Redesigning a minibinder against a Bradyrhizobium Clp protease subunit

The starting design was an 87-residue minibinder that laid its first helix across a largely helical patch of the ATP-dependent Clp protease proteolytic subunit from Bradyrhizobium. Every structure here, and every verdict on binding, was computed rather than measured.

Target: MRLLKVLGIVGGVLLVWWSFQWPSGSGDVASQQVLSIKEERDRIVLGWSGPVQEPMSERIGATLDRYKADPRRLVLILNSPGGSIQHGRQVVEAIRERHRAIDTVVDRAGVCASMCVPIFLAGERRMADPEAYFMFHEASLNSNARDDLKRQEISETDKEVLSRIVKTAVTDDLFRRDIGIRGVSTVWLAGMRKKIAGRDVWMSAQQLIDEGSGIVDGLVRASAR

Starting design: MVRFKKKLSPEELLRLLILALAILKNMSDDDDDGGDVSLDVEIYFDDDDEVEEFKEFLEKEKDKFRIDIVPFKEDGETALRVKISYK

Computed backbone of the complex, before any changes:
Amino acid sequence: MRLLKVLGIVGGVLLVWWSFQWPSGSGDVASQQVLSIKEERDRIVLGWSGPVQEPMSERIGATLDRYKADPRRLVLILNSPGGSIQHGRQVVEAIRERHRAIDTVVDRAGVCASMCVPIFLAGERRMADPEAYFMFHEASLNSNARDDLKRQEISETDKEVLSRIVKTAVTDDLFRRDIGIRGVSTVWLAGMRKKIAGRDVWMSAQQLIDEGSGIVDGLVRASAR
Amino acid sequence: MVRFKKKLSPEELLRLLILALAILKNMSDDDDDGGDVSLDVEIYFDDDDEVEEFKEFLEKEKDKFRIDIVPFKEDGETALRVKISYK
Repeated sequence: MRLLKVLGIVGGVLLVWWSFQWPSGSGDVASQQVLSIKEERDRIVLGWSGPVQEPMSERIGATLDRYKADPRRLVLILNSPGGSIQHGRQVVEAIRERHRAIDTVVDRAGVCASMCVPIFLAGERRMADPEAYFMFHEASLNSNARDDLKRQEISETDKEVLSRIVKTAVTDDLFRRDIGIRGVSTVWLAGMRKKIAGRDVWMSAQQLIDEGSGIVDGLVRASAR
Repeated sequence: MVRFKKKLSPEELLRLLILALAILKNMSDDDDDGGDVSLDVEIYFDDDDEVEEFKEFLEKEKDKFRIDIVPFKEDGETALRVKISYK
């Protein structure tokens, strides 16, 4: 087997890996996650860098609570490889249940992969730099599902079929419930669902706009540096 | 939607669907949203005899599972949309 297919997605993986090199200052499991807060005259900017896993929903929620009475616009800048489907849903719920509008942004240096995409979609305005990247792929089995599959007393061929059935069902649910929200093109999403069969699909925000996906509401550019 | 071609007998396929549902239930945990776990699949068959055999095996399981079946055609292939959940 050639490694060409794996290398074809290396650029996106390196960006995600590079993002995880971010200094933390913490020695616990959350050390790979960074939440920054910048209060500007007209807005409050939250920056999240790191995986979608505990304690993301608590940290985002607590920050929203901190600024509950502040009239400034809230902006969440995302840079994340994704993570847990269940935790990502908890993050989306934490945003939604507070009934406070927040804009979501992916900057030029950032990526929004996997379960980051549903969190980005929770924004009232969903903006990105034209060169920001988003990634779509099939759901992976969690460790419990992998263990359950391995314990089955069936052939290895049947285990492969079983694994595919479960992954497909989870991916279909994710696309229908978490990505297929109002404003996302059903035709585009069906096409993306086919494209991710067997591989990661990376798209720039420019490509998402050009294809009429509805994932990104508009493009913004960072100021010249 | 799960899509796959025949490589299995109808009985083997049903067994794998039931196993898949059990795995999906365990993945969703026993919290409040896990009570509505269902498996929704599209199954393509080579001929109508296999469709009827699969339906007969499903009938044996209706005591334990809630099963909804909708036949359809896509690109000239006969297919079933099957939704399975626990009673």

Along that helix, binder L16, L17, L19, A20, I23, L24 and M27 covered a mostly hydrophobic surface around target A145, L162, I165 and V166, while N26 hydrogen-bonded to target D148. Binder V2, F4 and L39 also gathered on target I165, and M1 made a backbone hydrogen bond to target D172. Each step began from the best design so far, the current lead.

Step 1 changed L to I at position 16, I to M at 23, N to K at 26 and D to G at 30. The predicted grip was tighter, and this became the current lead. I16 added target L162, while M23 kept target A145, L162 and V166 but left D148 and L149. K26 turned the hydrogen bond to target D148 into a salt bridge, and loop residue G30 made a backbone hydrogen bond to target Q86. Those polar contacts plausibly helped, though no change was isolated.

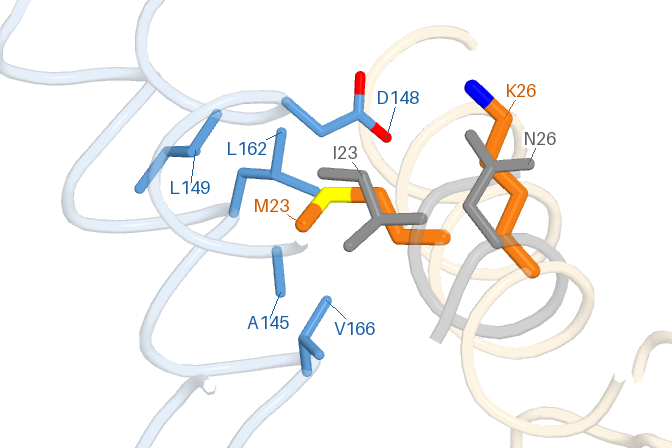
I to M at 23 and N to K at 26 near target A145, D148 and L162, with old side chains gray, new ones orange and target residues blue. Each close-up shows one of several predicted models, with close polar atoms joined by dashes; the text goes by what most predictions agree on, which may be fewer bonds.

Step 2 changed E to Q at position 12, R to E at 15, L to Y at 17 and D to Q at 31. Binding was expected to be far weaker than the current lead's. Y17 leaned more fully on target I165, but the pose shifted and binder M27 left target V166. The changed residues had made little contact before, so the cause was unclear.

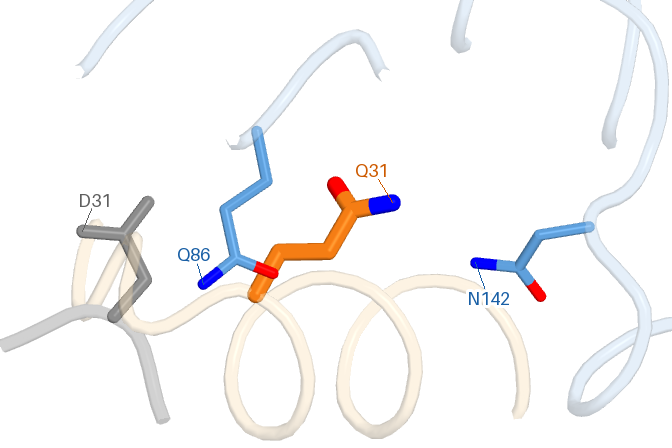
D to Q at 31 near target Q86 and N142, with the old binder overlaid on the new pose.

Step 3 changed K to E at position 26 and L to F at 39. Modelled affinity went down. F39, on the second strand, kept target I165 and reached A169, but E26 put a carboxylate beside target D148 where the salt bridge had been. Repulsion was the natural suspect, although the bulkier ring may have contributed.

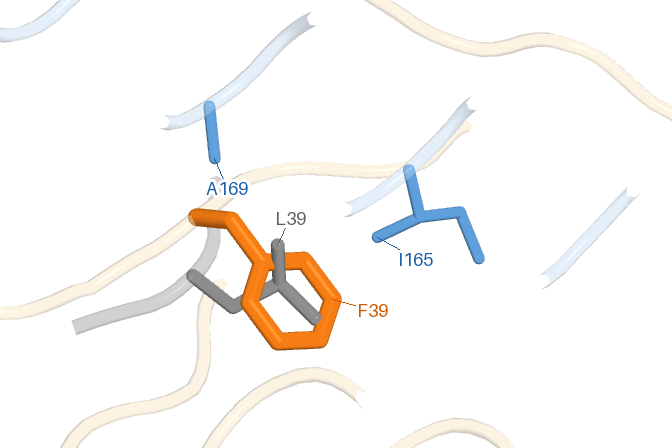
L to F at 39 beside target I165 and A169.

Step 4 changed A to I at position 20 and L to I at 39. Against the current lead, this was predicted to lose heavily. The binder took a different pose, with I20 against target L162 and I165, and I39 off I165 and grazing target G8. A branched side chain at 20 may not have fitted where alanine let the helix sit close.

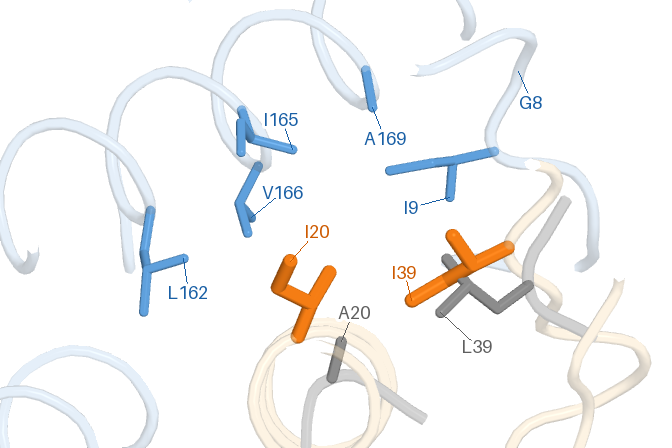
A to I at 20 and L to I at 39, with target G8, L162 and I165.

Step 5 changed K to T at position 6, E to K at 12, M to Y at 27 and L to W at 39. This was computed to be much the weaker binder. K12 gained a salt bridge to target D158 as position 6 lost its own. Y27 gave up target V166 and V170 for hydrogen bonds to D148 and the N144 backbone, and W39 lost target I165. The new polar contacts apparently could not replace hydrophobic packing.

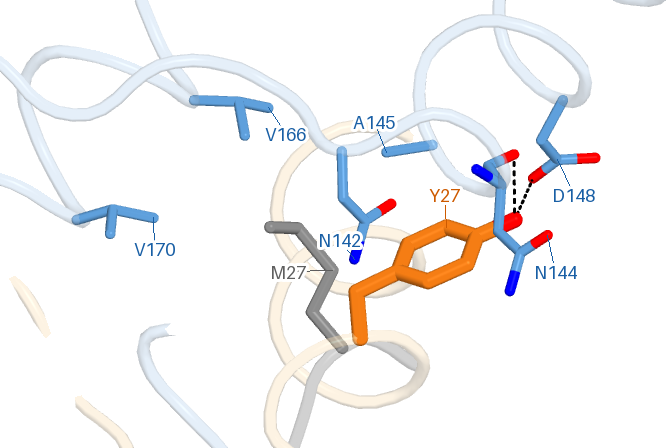
M to Y at 27 among target N144, A145, D148, V166 and V170.

Step 6 changed K to S at position 5 and E to R at 12. The modelled grip was no tighter or looser, so the current lead stayed. Position 5 had no stable contact either way. R12 replaced the like-charge pairing with target D158 by a salt bridge, but the pose shifted, and that attractive chemistry brought no evident gain.

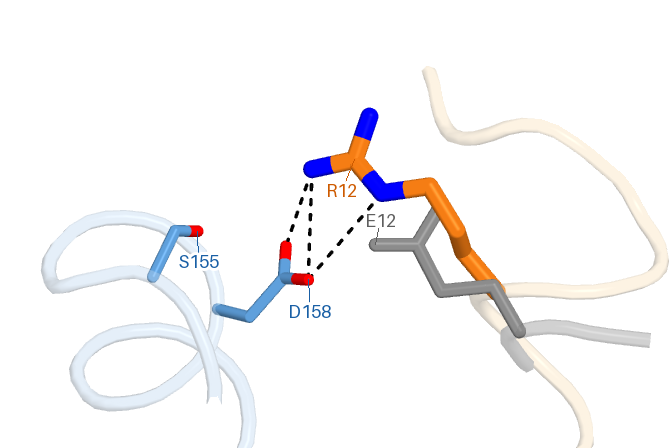
E to R at 12 near target S155 and D158.

Step 7 changed K to H at position 5 and E to M at 12. Expected binding was on par with the current lead's. H5 stayed out of the interface, and the uncharged M12 rested on target D158. Any relief of repulsion may have been offset as binder L19 left target I154 and binder M27 left target V166.

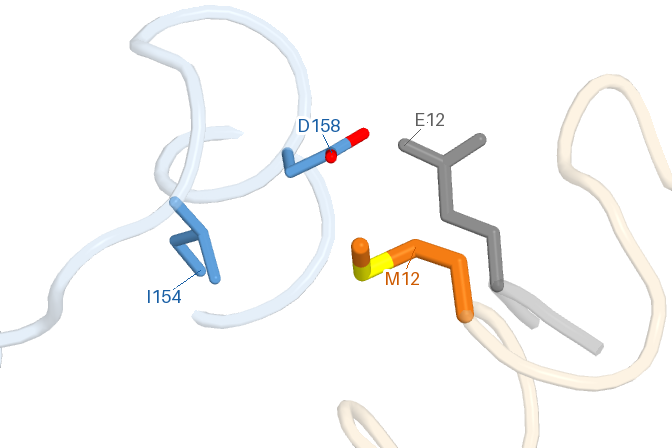
E to M at 12 near target I154 and D158.

Step 8 changed F to L at position 4, M to A at 23, L to M at 24 and D to K at 33. Predicted affinity held steady. L4 lost target V161, A23 kept only target V166, and the salt bridges from binder 26 and 33 to target D148 and R177 disappeared. New packing, including M24 on target V166 and binder V2 on target A169, perhaps compensated.

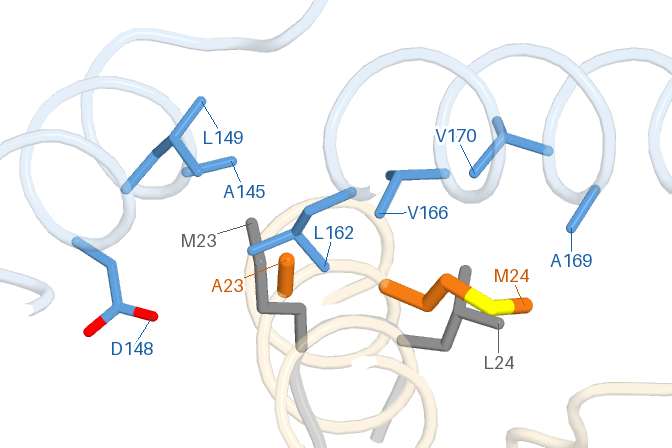
M to A at 23 and L to M at 24, with target A145, L162, V166 and A169.

Step 9 changed R to K at position 3 and A to E at 20. The pair lost badly on predicted binding, and the binder could not be placed reliably. R3 had made no stable contact, whereas A20 had sat just over target L162, I165 and V166. Burying a larger, charged side chain there seemed the likelier problem.

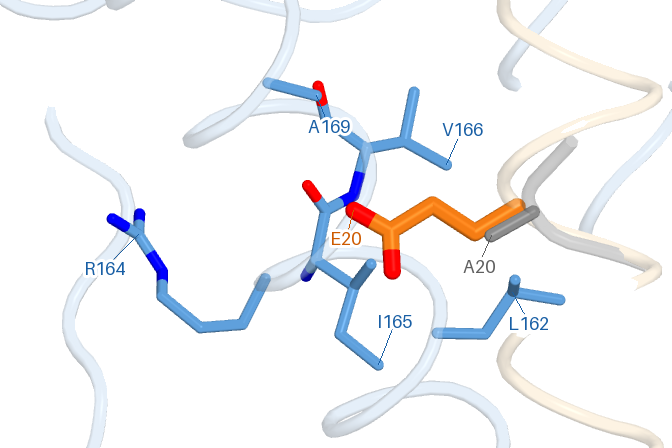
A to E at 20 near target L162, I165 and V166, with the variant overlaid on the earlier pose.

Step 10 changed V to I at position 2, R to Q at 3, L to V at 8 and E to I at 12. Versus the current lead, this was modelled as the weaker binder. Position 2 moved from target R164 onto I165, T168 and A169, Q3 stayed clear, and V8 and I12 only brushed target D158. These contacts did not explain the loss.

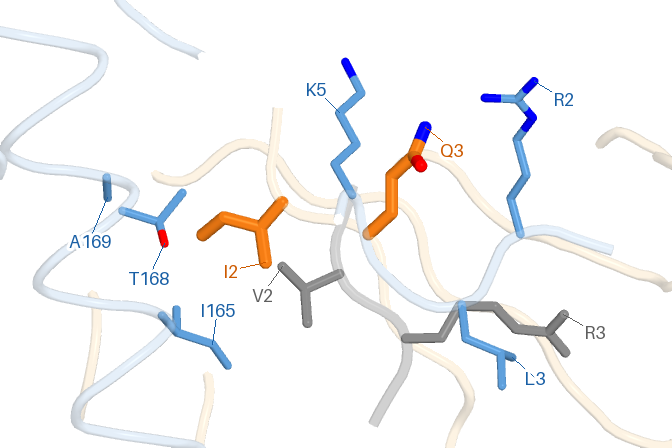
V to I at 2 and R to Q at 3 near target I165, T168 and A169, with the old binder overlaid on the new pose.

Step 11 changed E to Q at position 12 and G to L at 30. The computed grip was about as tight as before. Q12 removed the charge near target D158, while L30 gave up the backbone hydrogen bond to target Q86. The pose shifted and the binder's N-terminus met target L3, L4 and K5, possibly evening the balance.

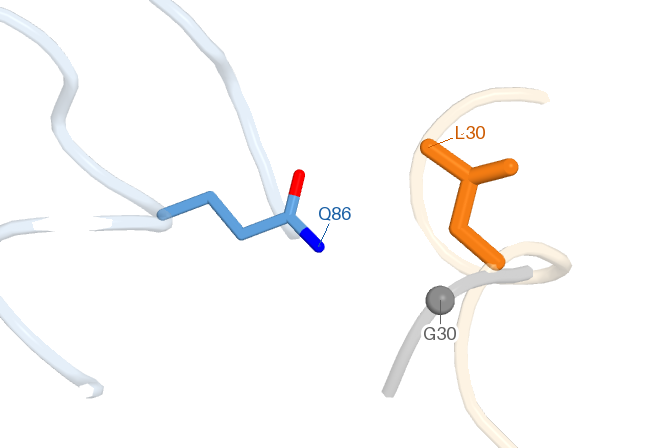
G to L at 30 beside target Q86.

Step 12 changed F to L at position 4 and L to S at 8. Binding was expected to be stronger, and both changes entered the current lead. L4, on the first strand, kept target I165 but released V161, and S8 lost leucine's glancing contacts with target D158 and V161. Binder V2 gained target A169, as in step 8, so the smaller residue at 4 may have let the N-terminus settle. Otherwise the contacts explained little.

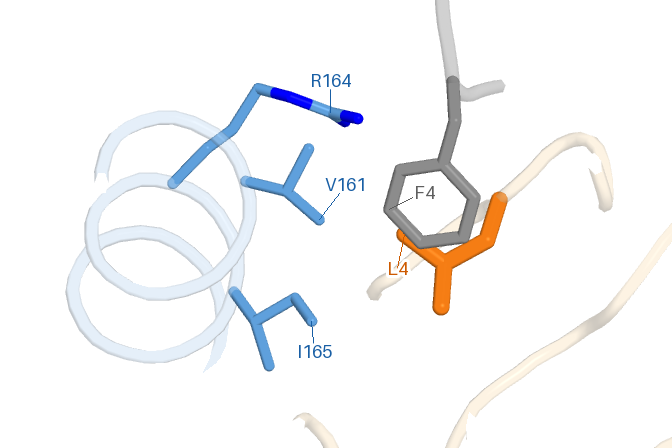
F to L at 4 near target V161, R164 and I165, with the old binder overlaid on the new pose.

Step 13 changed E to T at position 12 and L to I at 24. Predicted affinity went up, and this became the current lead. T12 removed the negative charge beside target D158, which now hydrogen-bonded to binder S8. I24 added target V170 to V166 and A169, binder R15 hydrogen-bonded to target Q152, and binder M27 traded target V166 for L141. Less repulsion, a better hydrophobic fit or both could have been responsible.

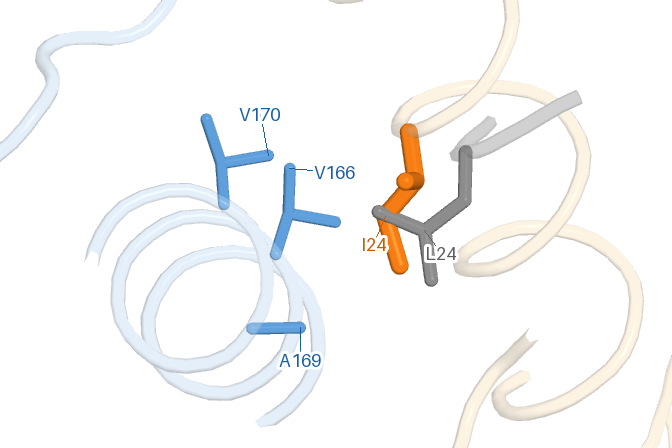
L to I at 24 beside target V166, A169 and V170.

Step 14 changed R to K at position 15, A to Y at 20, M to T at 27 and S to W at 28. Against the current lead, this was a large predicted loss, with no trustworthy pose. R15 had held target Q152 and I154, M27 had covered target L141 and A145, and S28 had skimmed target Q86 and R89. Crowding target I165 with tyrosine and shortening residue 27 were both plausible causes.

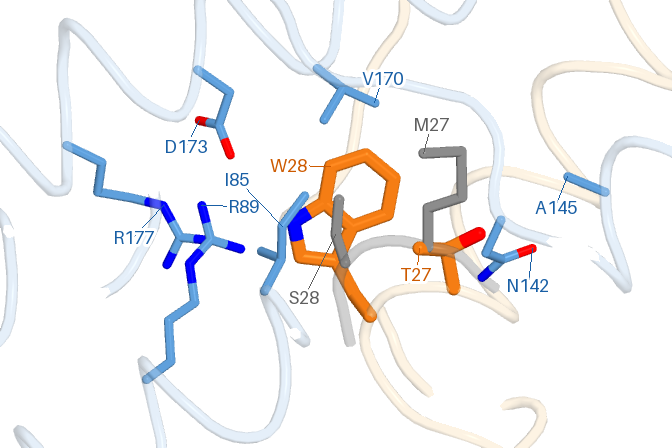
M to T at 27 and S to W at 28 near target R89, A145 and V170, with the variant overlaid on the earlier pose.

Step 15 changed R to N at position 15 and D to R at 31. This was computed to be an equally good binder. N15 lost the hydrogen bond to target Q152 and only grazed I154, while R31 swapped a faint contact with target Q86 for one with R89. Neither position seemed to bear much load.

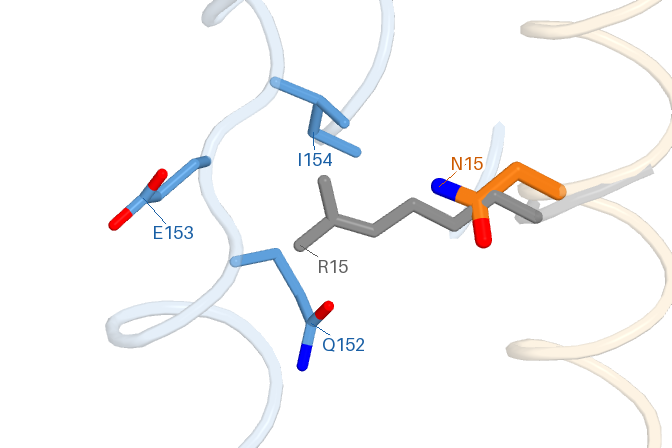
R to N at 15 near target Q152, E153 and I154.

Step 16 changed M to W at position 23 and M to V at 27. The predicted grip was far looser. Both methionines had lain against target L141 and A145, and neither replacement did. W23 kept target L162 and V166 but turned to D148 and L149, and V27 reached only target V170. This patch seemed to suit flexible chains better than rigid or branched ones.

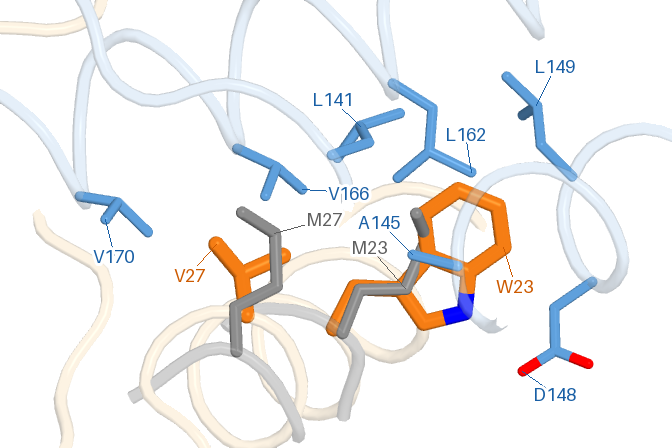
M to W at 23 and M to V at 27 among target L141, A145, D148, V166 and V170.

Step 17 changed L to I at position 19 and D to G at 29. Expected binding matched the current lead's. I19 retained leucine's contacts with target Q152 and L162, and position 29 remained marginal to target Q86. Binder R15 lost its hydrogen bond to target Q152, which again looked dispensable.

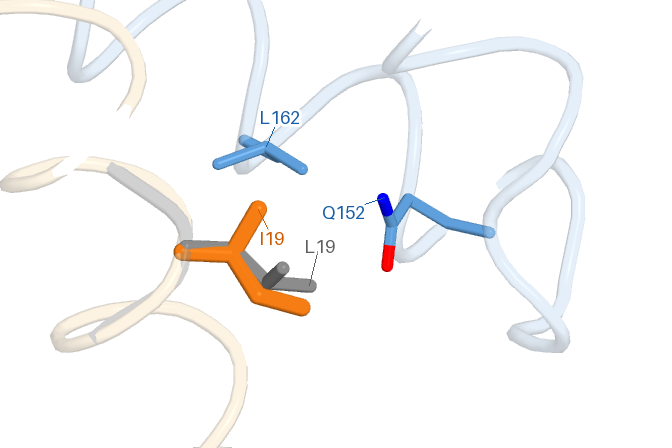
L to I at 19 beside target Q152 and L162.

Step 18 changed I to T at position 16 and L to I at 39. Modelled affinity fell. The smaller, polar T16 kept target L162 but left D158, while I39 still met target I165. Binder M1 and V2 also lost their holds on target D172 and A169, suggesting that the disturbance spread to the N-terminus.

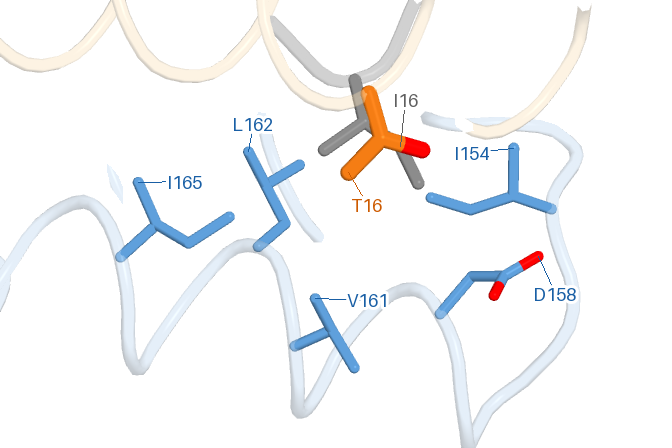
I to T at 16 near target D158, V161 and L162.

The best design came from step 13, combined the changes of steps 1, 12 and 13, and was predicted to bind far better than the start, through a confidently modelled interface: MVRLKKKSSPETLLRILILALAMIKKMSDGDDDGGDVSLDVEIYFDDDDEVEEFKEFLEKEKDKFRIDIVPFKEDGETALRVKISYK

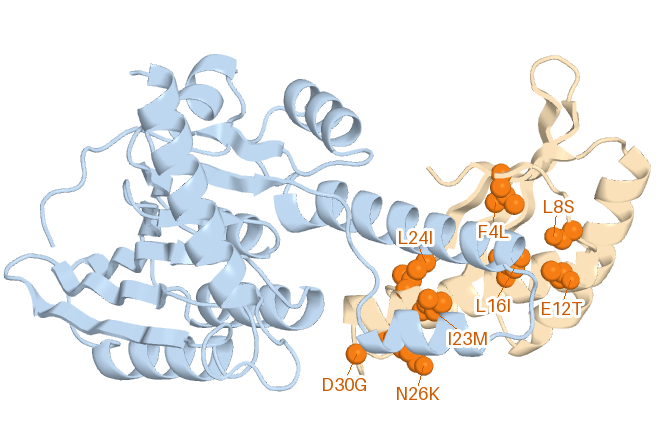
The whole final complex, with the target pale blue, the binder pale orange and side chains that differ from the start as orange spheres.

The predictions favored an aliphatic helix face: binder I16 and L19 over target L162, I24 over target V166, A169 and V170, and flexible methionines at 23 and 27 reaching target L141 and A145. Around target I165 they favored binder V2, L4, L39 and a small alanine at 20. At the rim they favored lysine at 26 opposite target D148, small neutral residues at 8 and 12 near target D158, and the backbone hydrogen bond from M1 to target D172. Binder positions 5, 15 and 29 appeared tolerant.

They argued against enlarging binder position 20, replacing M27 or L39, and placing tryptophan at 23, an acid at 26 or threonine at 16, though each of these was tried only alongside other changes. Overall, they favored preserving the close hydrophobic fit over adding salt bridges at its edge.